Nanobody variants against an Arthrobacter primase-family protein

A cysteine on a strand, the only one in the binding site, lies between a set of loops and a largely hydrophobic helix. The site belongs to the target, a DNA primase/nucleoside triphosphatase C-terminal domain-containing protein from an unclassified Arthrobacter.

Target sequence: MSAPNHRQFLSECLERVPAKQPGLSDDELYGLYLSWCLLNARKPGPIASLWAAVRQEGYLQQHRGGRTEWPDLCMTGPAAVDYILASRPSLL

Starting nanobody: QLQLVESGGGLVQAGGSMRLSCAASGSLGIPVIGWHRQAPGKQRELVAAISGDYALYDDSVKGRFTISRDNTKNTVYLQMNSLKVEDTAVYYCARFVGTPPERSYWGQGTQVTVSS

Predicted structure:
């Protein structure tokens, strides 16, 4: 997919917030992207293209236990609502 | 820092109505805001969530509960109609950063008790 799709996703589905631990995970960010694609009837691009677009925005990135986190990002918008409801993990 | 305070809970007869409020100390902003509930002996469950004007509901409350927001008051509401005894629970307001429970800000909860 072209850079305009990734930019639209970032602007509609992510918000900058004061940094907090644990950060938004790369799995959550990718899942949110897939949710956005489904909601907008778009075919997802390669995951590497998504990460390239994310890196261009200059978001805070941290690595913890071999995982990438984004402490200053927060989900928002209809795709985030759908993702959260669909992913209803057990609260155990 | 953002604080969430629930209010409006109490005792109500089955078939009745009640409105819960979730007031924020700062701008509610854009993140997903939602209501969860935890009945005695049960897991906490998502009831409804909203971001902007987009809202979704758990099937158990669809048609009876309405989530809404008033940005001028930095408040999210849960209007509960046609209440049933099984709606008895502590209701929690939450602001989500990512998937719950790891990445959520929770209020202290408000008790709702529905009597037969």
């Amino acid at each position: 997919m072209s850079a305009p799709n990734h930019r639209q996703f970032l602007s509609e589905c992510l918000e900058r917030v004061p940094a907090k631990q644990p950060g938004l995970s790369d799995d959550e960010l990718y899942g949110l992207y897939l949710s956005w694609c489904l909601l907008n009837a778009r075919k997802p691009g390669p995951i590497a293209s998504l990460w390239a677009a994310v890196r261009q925005e200059g978001y805070l990135q941290q690595h913890r236990g071999g995982r990438t986190e984004w402490p200053d990002l927060c989900m928002t918008g209809p795709a985030a609502v759908d993702y959260i409801l669909a992913s209803r993990p057990s609260l155990l | 820092q953002l604080q969430l305070v629930e209010s409006g809970g109490g005792l109500v007869q089955a078939g009745g109505s009640m409105r819960l409020s979730c007031a924020a100390s700062g701008s509610l902003g854009i993140p997903v805001i939602g209501w969860h509930r935890q009945a005695p002996g049960k897991q906490r469950e998502l009831v409804a969530a909203i971001s902007g004007d987009y809202a979704l509901y758990d099937d158990s409350v669809k048609g009876r509960f309405t989530i809404s927001r008033d940005n001028t008051k930095n408040t999210v509401y849960l209007q509960m109609n046609s209440l049933k005894v099984e709606d008895t629970a502590v209701y929690y307001c939450a602001r989500f950063v990512g998937t719950p429970p790891e990445r959520s800000y929770w209020g202290q909860g408000t008790q709702v008790t529905v009597s037969s």

Numbering runs sequentially along each chain and follows no antibody scheme. All structures here are computed, and each outcome comes from comparing modelled interfaces, with nothing measured. Every edit is made to the binder, and each variant is built on and judged against the incumbent, the best design so far.

1. Binder L56, in CDR2, rests against target V81, D82 and L85. What does L56R do? Result: The edit is expected to enhance affinity greatly, and the variant becomes the incumbent. Arginine keeps only the V81 contact, so the contacts do not explain the gain, although a positive charge near target D82 may help.

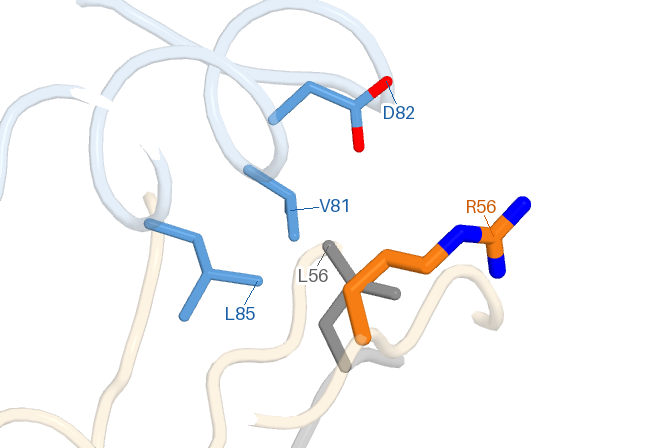
L56R beside target V81, D82 and L85, with the old side chain gray, the new one orange and target residues blue. Here and below, any dashes link polar atoms that lie close in one sampled model; a bond that most other predictions lack is treated as absent in the text.

2. Binder Y57 only grazes target L85. Does Y57H matter? Result: It is predicted to be neutral, and the incumbent stays. Histidine makes the same marginal contact, suggesting that this side chain contributes little.

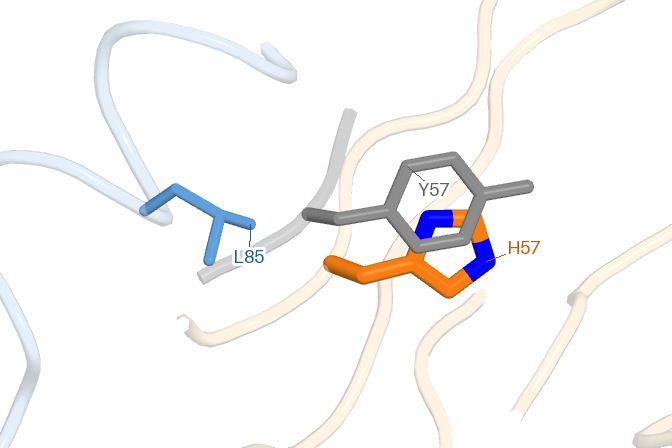
Y57H beside target L85.

3. Binder Y54, in CDR2, lies against target P78, V81 and D82 and hydrogen-bonds to D82. In CDR3, G98 skims target L24, E28 and M75, and Y105 skims target K20. How do Y54P, G98N and Y105G fare together? Result: The predicted loss is large. The binder cannot be placed reliably, so there are no new contacts to read. Proline may both remove the ring's packing and distort CDR2, but no edit is isolated.

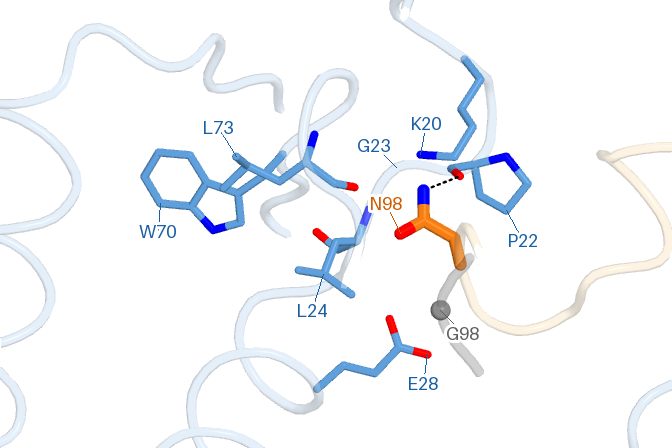
G98N with nearby target residues, including P22, G23, L24 and E28.

4. Binder I30, in CDR1, touches target E15 and T76, and its backbone hydrogen-bonds to T76. What follows from I30L? Result: The variant ranks level with the incumbent and is not kept. Leucine gives up the packing but has backbone bonds to both residues, which probably depend little on side-chain shape.

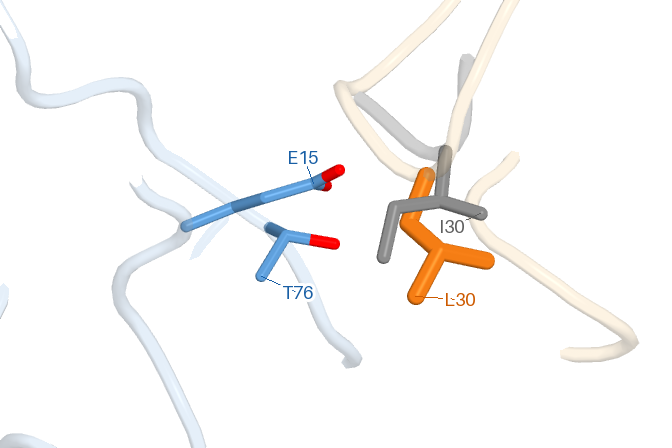
I30L beside target E15 and T76.

5. Binder Y54 covers target P78, V81 and D82, while binder R103 touches target P22 and G23 and hydrogen-bonds to the backbone of P22 and L73. What if they trade side chains, as Y54R and R103Y? Result: The variant ranks far lower. No dependable binding geometry emerges. Arginine may be a poor substitute for the ring despite the nearby aspartate, though R103Y could also contribute.

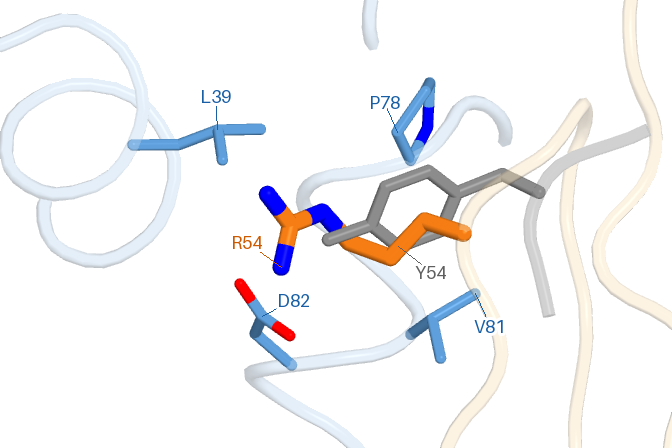
Y54R with target L39, P78, V81 and D82.

6. Binder I30 meets target E15 and T76, Y54 sits on the target helix, and G98 brushes target L24, E28 and M75. How does the combination I30T, Y54L and G98P rank? Result: It is predicted to be strongly deleterious. T30 hydrogen-bonds to target E15 and T76, L54 retains only target P78, and P98 meets target P22. The binder shifts, and its V97 loses target C74 and the backbone bond to M75. New contacts from CDR1 apparently cannot compensate.

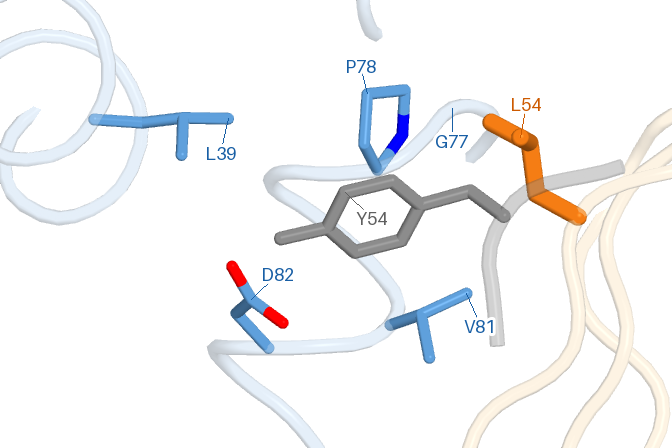
Y54L with target L39, G77, P78, V81 and D82.

7. Binder F96, in CDR3, leans on target I84. What is the effect of F96V? Result: Predicted affinity is essentially unchanged, and F96 stays. Valine still reaches I84, while binder R103 and Y105 pick up target L24 and K20, respectively. An aromatic ring seems unnecessary here.

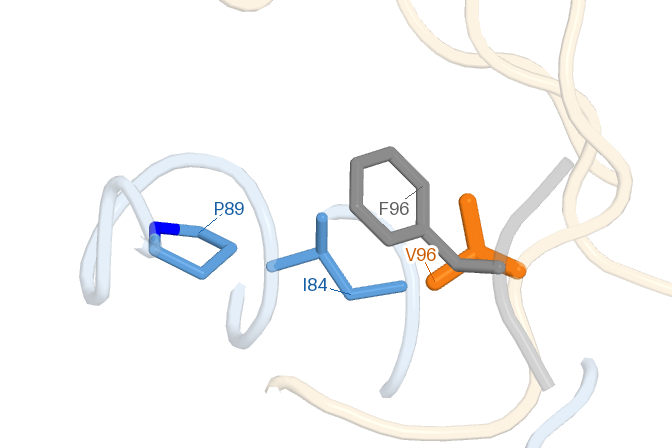
F96V beside target I84 and P89.

8. Binder Y54 spans target P78, V81 and D82 and hydrogen-bonds to the last. What does Y54L do alone? Result: It is expected to reduce affinity sharply. The modelled complex is too uncertain to show new contacts. This isolated edit suggests that hydrophobicity is not enough, and that the helix favors tyrosine's broad ring, its hydroxyl or both.

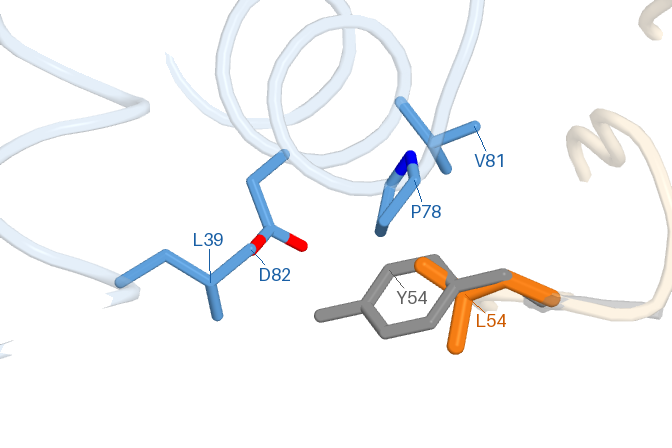
Y54L with target L39, P78, V81 and D82.

9. In CDR3, T99 hydrogen-bonds to target E28 through backbone and side chain and touches target Y83, while P100 has no consistent partner. What comes of T99V with P100D? Result: A predicted gain makes this the incumbent. V99 keeps the backbone bond and nestles among target E28, M75, Y83, I84 and S87, whereas D100 only grazes E28. Binder L46 gains target R88, and binder R44 and W106 lose target L91. The loop may seat better, but either edit could be responsible.

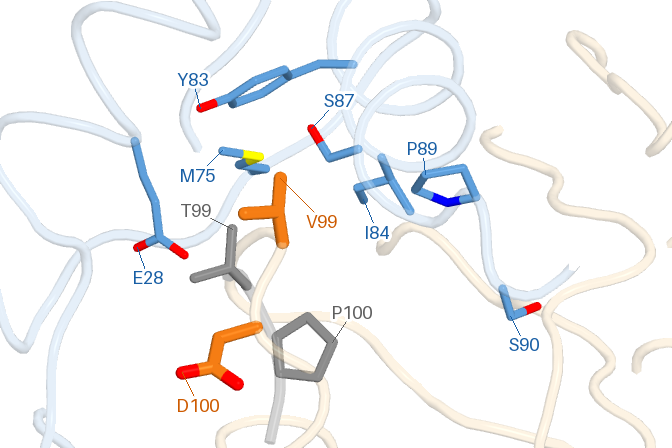
T99V and P100D with target residues including E28, M75, Y83, I84 and S87.

10. Binder V99 now contacts target E28, M75, Y83, I84 and S87. What happens on reversal, V99T, with D100 retained? Result: The edit is predicted to be neutral, and V99 remains. Threonine keeps most of the packing and restores the side-chain bond to E28. Either small branched residue seems to fit, which hints that P100D contributes to the previous gain.

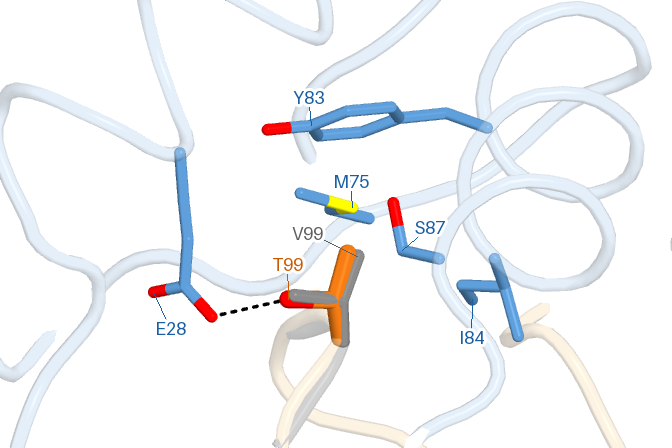
V99T among target E28, M75, Y83, I84 and S87.

11. Binder I30 has a backbone bond to target T76, and P101 has no lasting contact. Binder S51 hydrogen-bonds to target T76 and the backbone of G77, against which it sits. Where do I30Q, S51G and P101E place the variant? Result: It ranks lower. Q30 adds a backbone bond to target E15, E101 finds no stable partner, and G51 only skims target G77, P78 and V81. Losing serine's hydrogen bonds is a plausible cause, though not an isolated one.

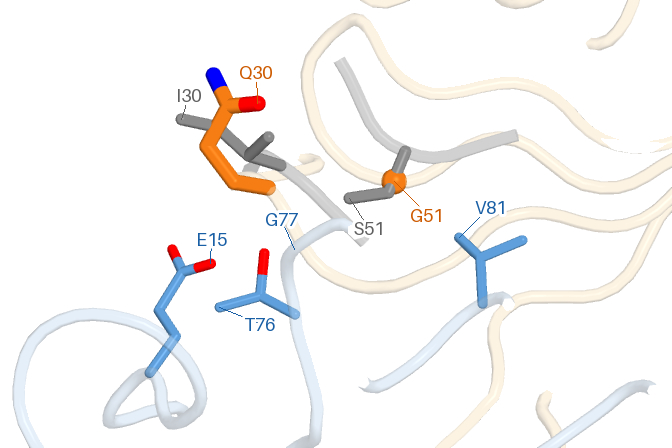
I30Q and S51G with target E15, T76, G77 and V81.

12. Binder Y54 lies on the target helix, R95 brushes target V17 and C74, and V97 pairs backbones with target M75. What do Y54M, R95K and V97I bring? Result: They bring a large predicted loss. M54 holds only target P78, K95 stays peripheral and I97 adds target C74, while binder V99 loses M75. Given the outcome of Y54L alone, removing tyrosine is the likeliest cause.

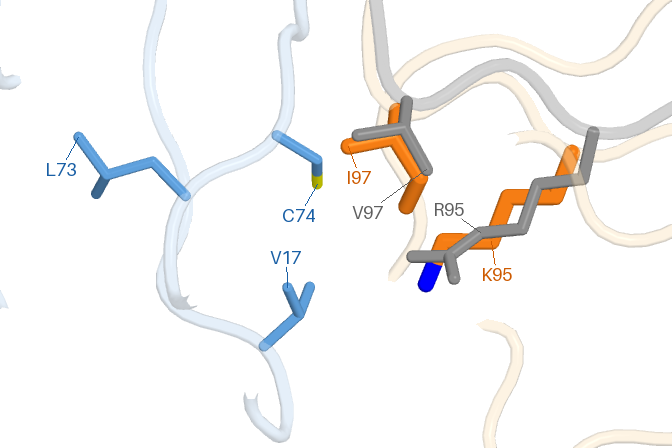
V97I and R95K with target V17, L73 and C74.

13. Binder A49 is just within reach of target V81, as G98 is of target L24, E28, M75 and I84. How do A49V and G98Y fare? Result: The pair is predicted to be deleterious. V49 presses on V81, and Y98 lies against target P22 and G23, bonding to the P22 backbone. However, binder V32 loses target A80, V99 loses target I84, and V97 loses its backbone bond to target M75. The added bulk may displace these neighbors.

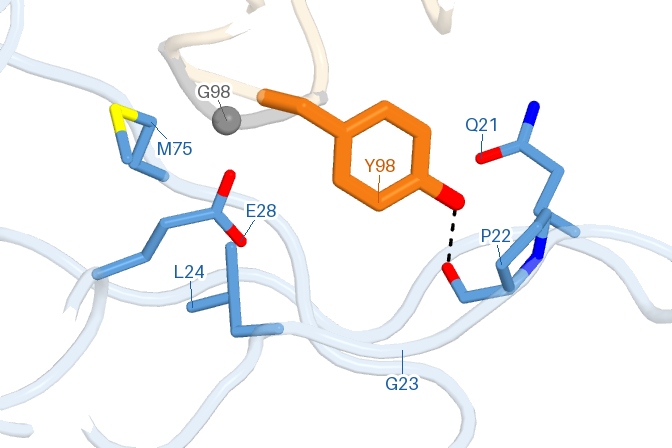
G98Y with target Q21, P22, G23, L24, E28 and M75.

14. Binder I30 bonds through its backbone to target T76, P31 grazes target E15, and S51 bonds to target T76 and G77. Do I30N, P31L and S51D change the ranking? Result: The variant ranks about the same and is not carried forward. N30 and D51 preserve those hydrogen bonds, and L31 settles against E15. Contacts gained and lost elsewhere may roughly cancel.

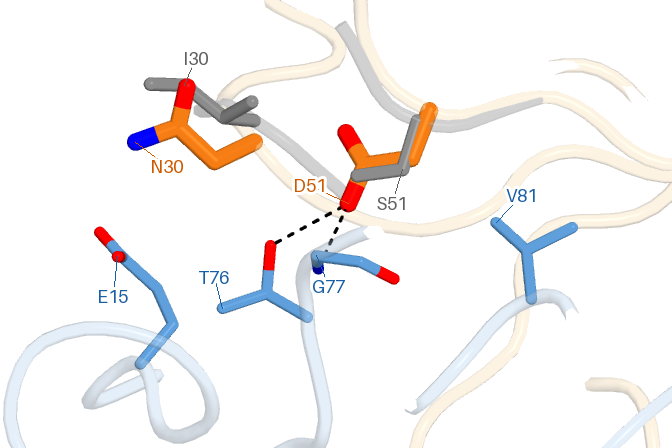
S51D and I30N with target E15, T76, G77 and V81.

15. Binder Y57 still makes only glancing contact with target L85. What does removing its hydroxyl with Y57F do? Result: No real change is predicted, so the incumbent stands. Phenylalanine touches L85 just as lightly, consistent with a tolerant edge position.

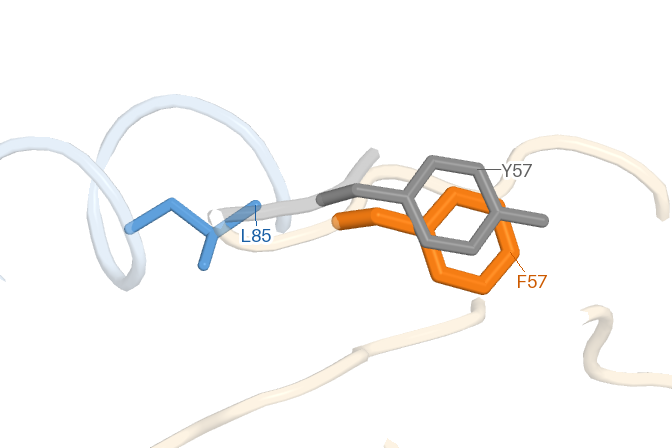
Y57F beside target L85.

16. Binder I30 and V97 make backbone bonds to target T76 and M75, respectively, and F96 leans on target I84. What is expected of I30N, F96L and V97L? Result: Together they are predicted to be beneficial, and the variant becomes the incumbent. Those contacts persist, and L97 adds packing against target C74. Binder R95 gains a salt bridge to target E15 and R103 reaches target G23, though V99 loses M75. A closer fit along the target strands may explain the gain, but no single edit can be credited.

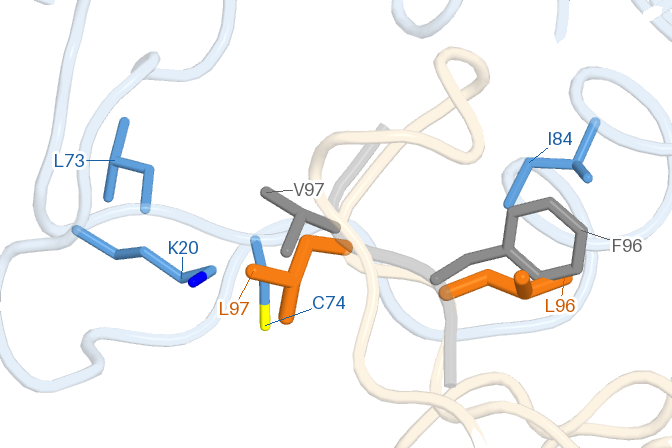
V97L and F96L with target K20, L73, C74 and I84.

17. Binder V32, in CDR1, sits against target A80, V81 and I84, while L97 touches target C74 and pairs backbones with M75. What do V32T and L97I do? Result: They are expected to reduce affinity. T32 bonds to the M75 backbone and keeps I84 but loses A80 and V81. I97 preserves leucine's contacts and adds target G23. The likelier cost is a polar hydroxyl at position 32, facing a nonpolar patch.

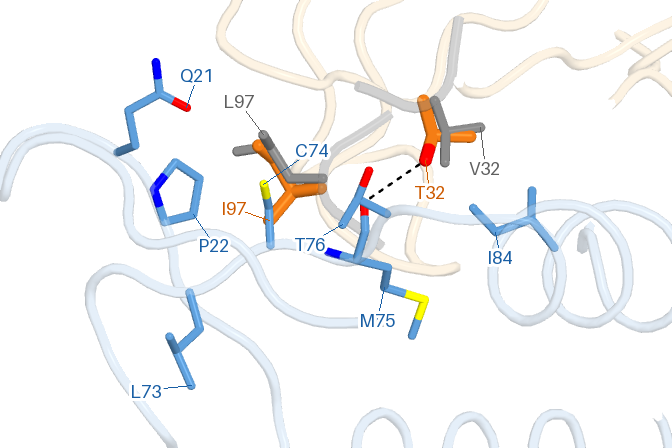
V32T and L97I with target residues including C74, M75, T76 and I84.

18. Binder S51 touches target G77 and bonds to its backbone, and G98 skims target L24, E28, M75 and I84. How does S51H with G98R compare? Result: The pair gives a predicted loss. H51 bonds to target T76 instead of G77, and R98 forms a salt bridge with E28 and bonds to the backbone of target P22 and G23. Yet binder V32 and L46 lose I84, and V99 loses its packing against E28. The larger side chains may gain polar contacts at the expense of close fit.

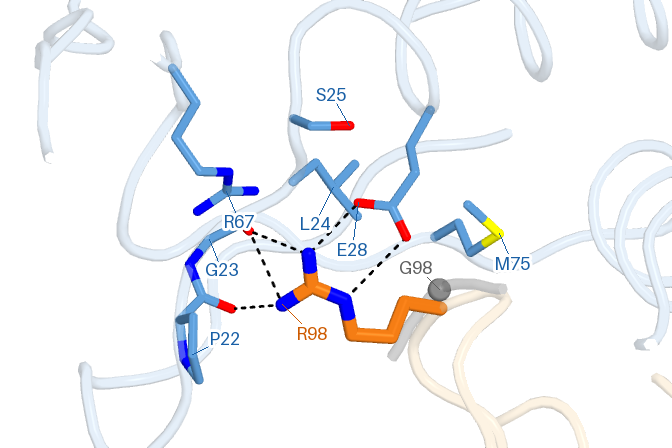
G98R with target residues including P22, G23, L24 and E28.

19. Binder N30 has a backbone bond to target T76, R56 touches target V81, and L97 engages target C74 and M75. What follows from N30S, R56W and L97F? Result: The variant ranks far lower. S30 adds bonds to target E15 and W56 adds target L85, but the binder shifts. F97 leaves the strand and only brushes target I84 and R88. Binder Y54 loses its bond to target D82, and L46 loses target I84 and L85. Either new ring may be too bulky, and the lost charge may also matter.

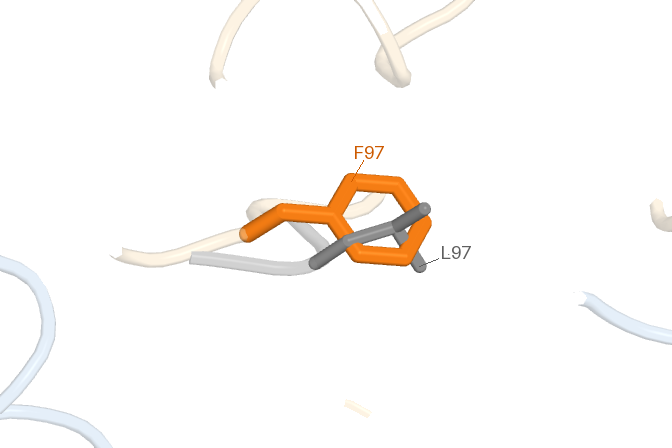
L97F, with the old binder laid onto the new pose and no target residue close enough to be drawn.

The best design overall is variant 16, which ranks far higher than the start and carries I30N, L56R, F96L, V97L, T99V and P100D.

Final sequence: QLQLVESGGGLVQAGGSMRLSCAASGSLGNPVIGWHRQAPGKQRELVAAISGDYARYDDSVKGRFTISRDNTKNTVYLQMNSLKVEDTAVYYCARLLGVDPERSYWGQGTQVTVSS

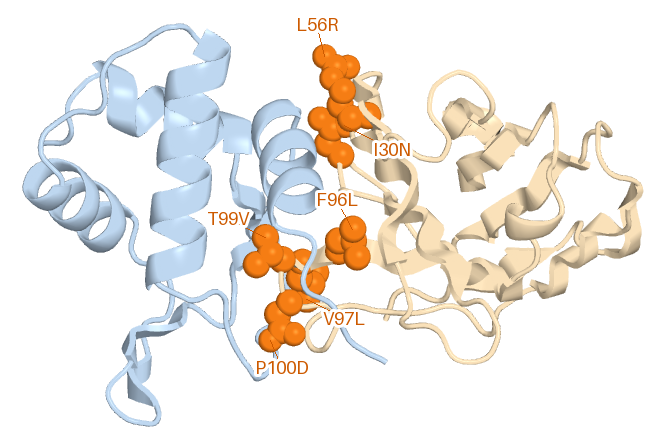
The final complex, with the target pale blue, the binder pale orange and side chains that differ from the start as orange spheres.

Against the target helix, the predictions favor tyrosine at binder position 54 and arginine over leucine at 56, the preferences best supported by single edits. They also appear to favor nonpolar valine at 32, facing target A80, V81 and I84, and a small hydrogen-bonding residue at 51, serine or aspartate, beside target T76 and G77.

In CDR3, the favored arrangement has a hydrophobic residue at 96 against target I84, leucine at 97 beside target C74 with its backbone paired to M75, glycine at 98, valine or threonine at 99, and probably aspartate at 100. Binder positions 30 and 57 appear tolerant.

Above all, the predictions argue against replacing binder Y54. With less certainty, since these edits come only in combinations, they disfavor any side chain at 98, glycine or histidine at 51, a polar residue at 32, and large rings at 56 or 97. Added hydrogen bonds are not predicted to pay when they come at the cost of packing on the target helix.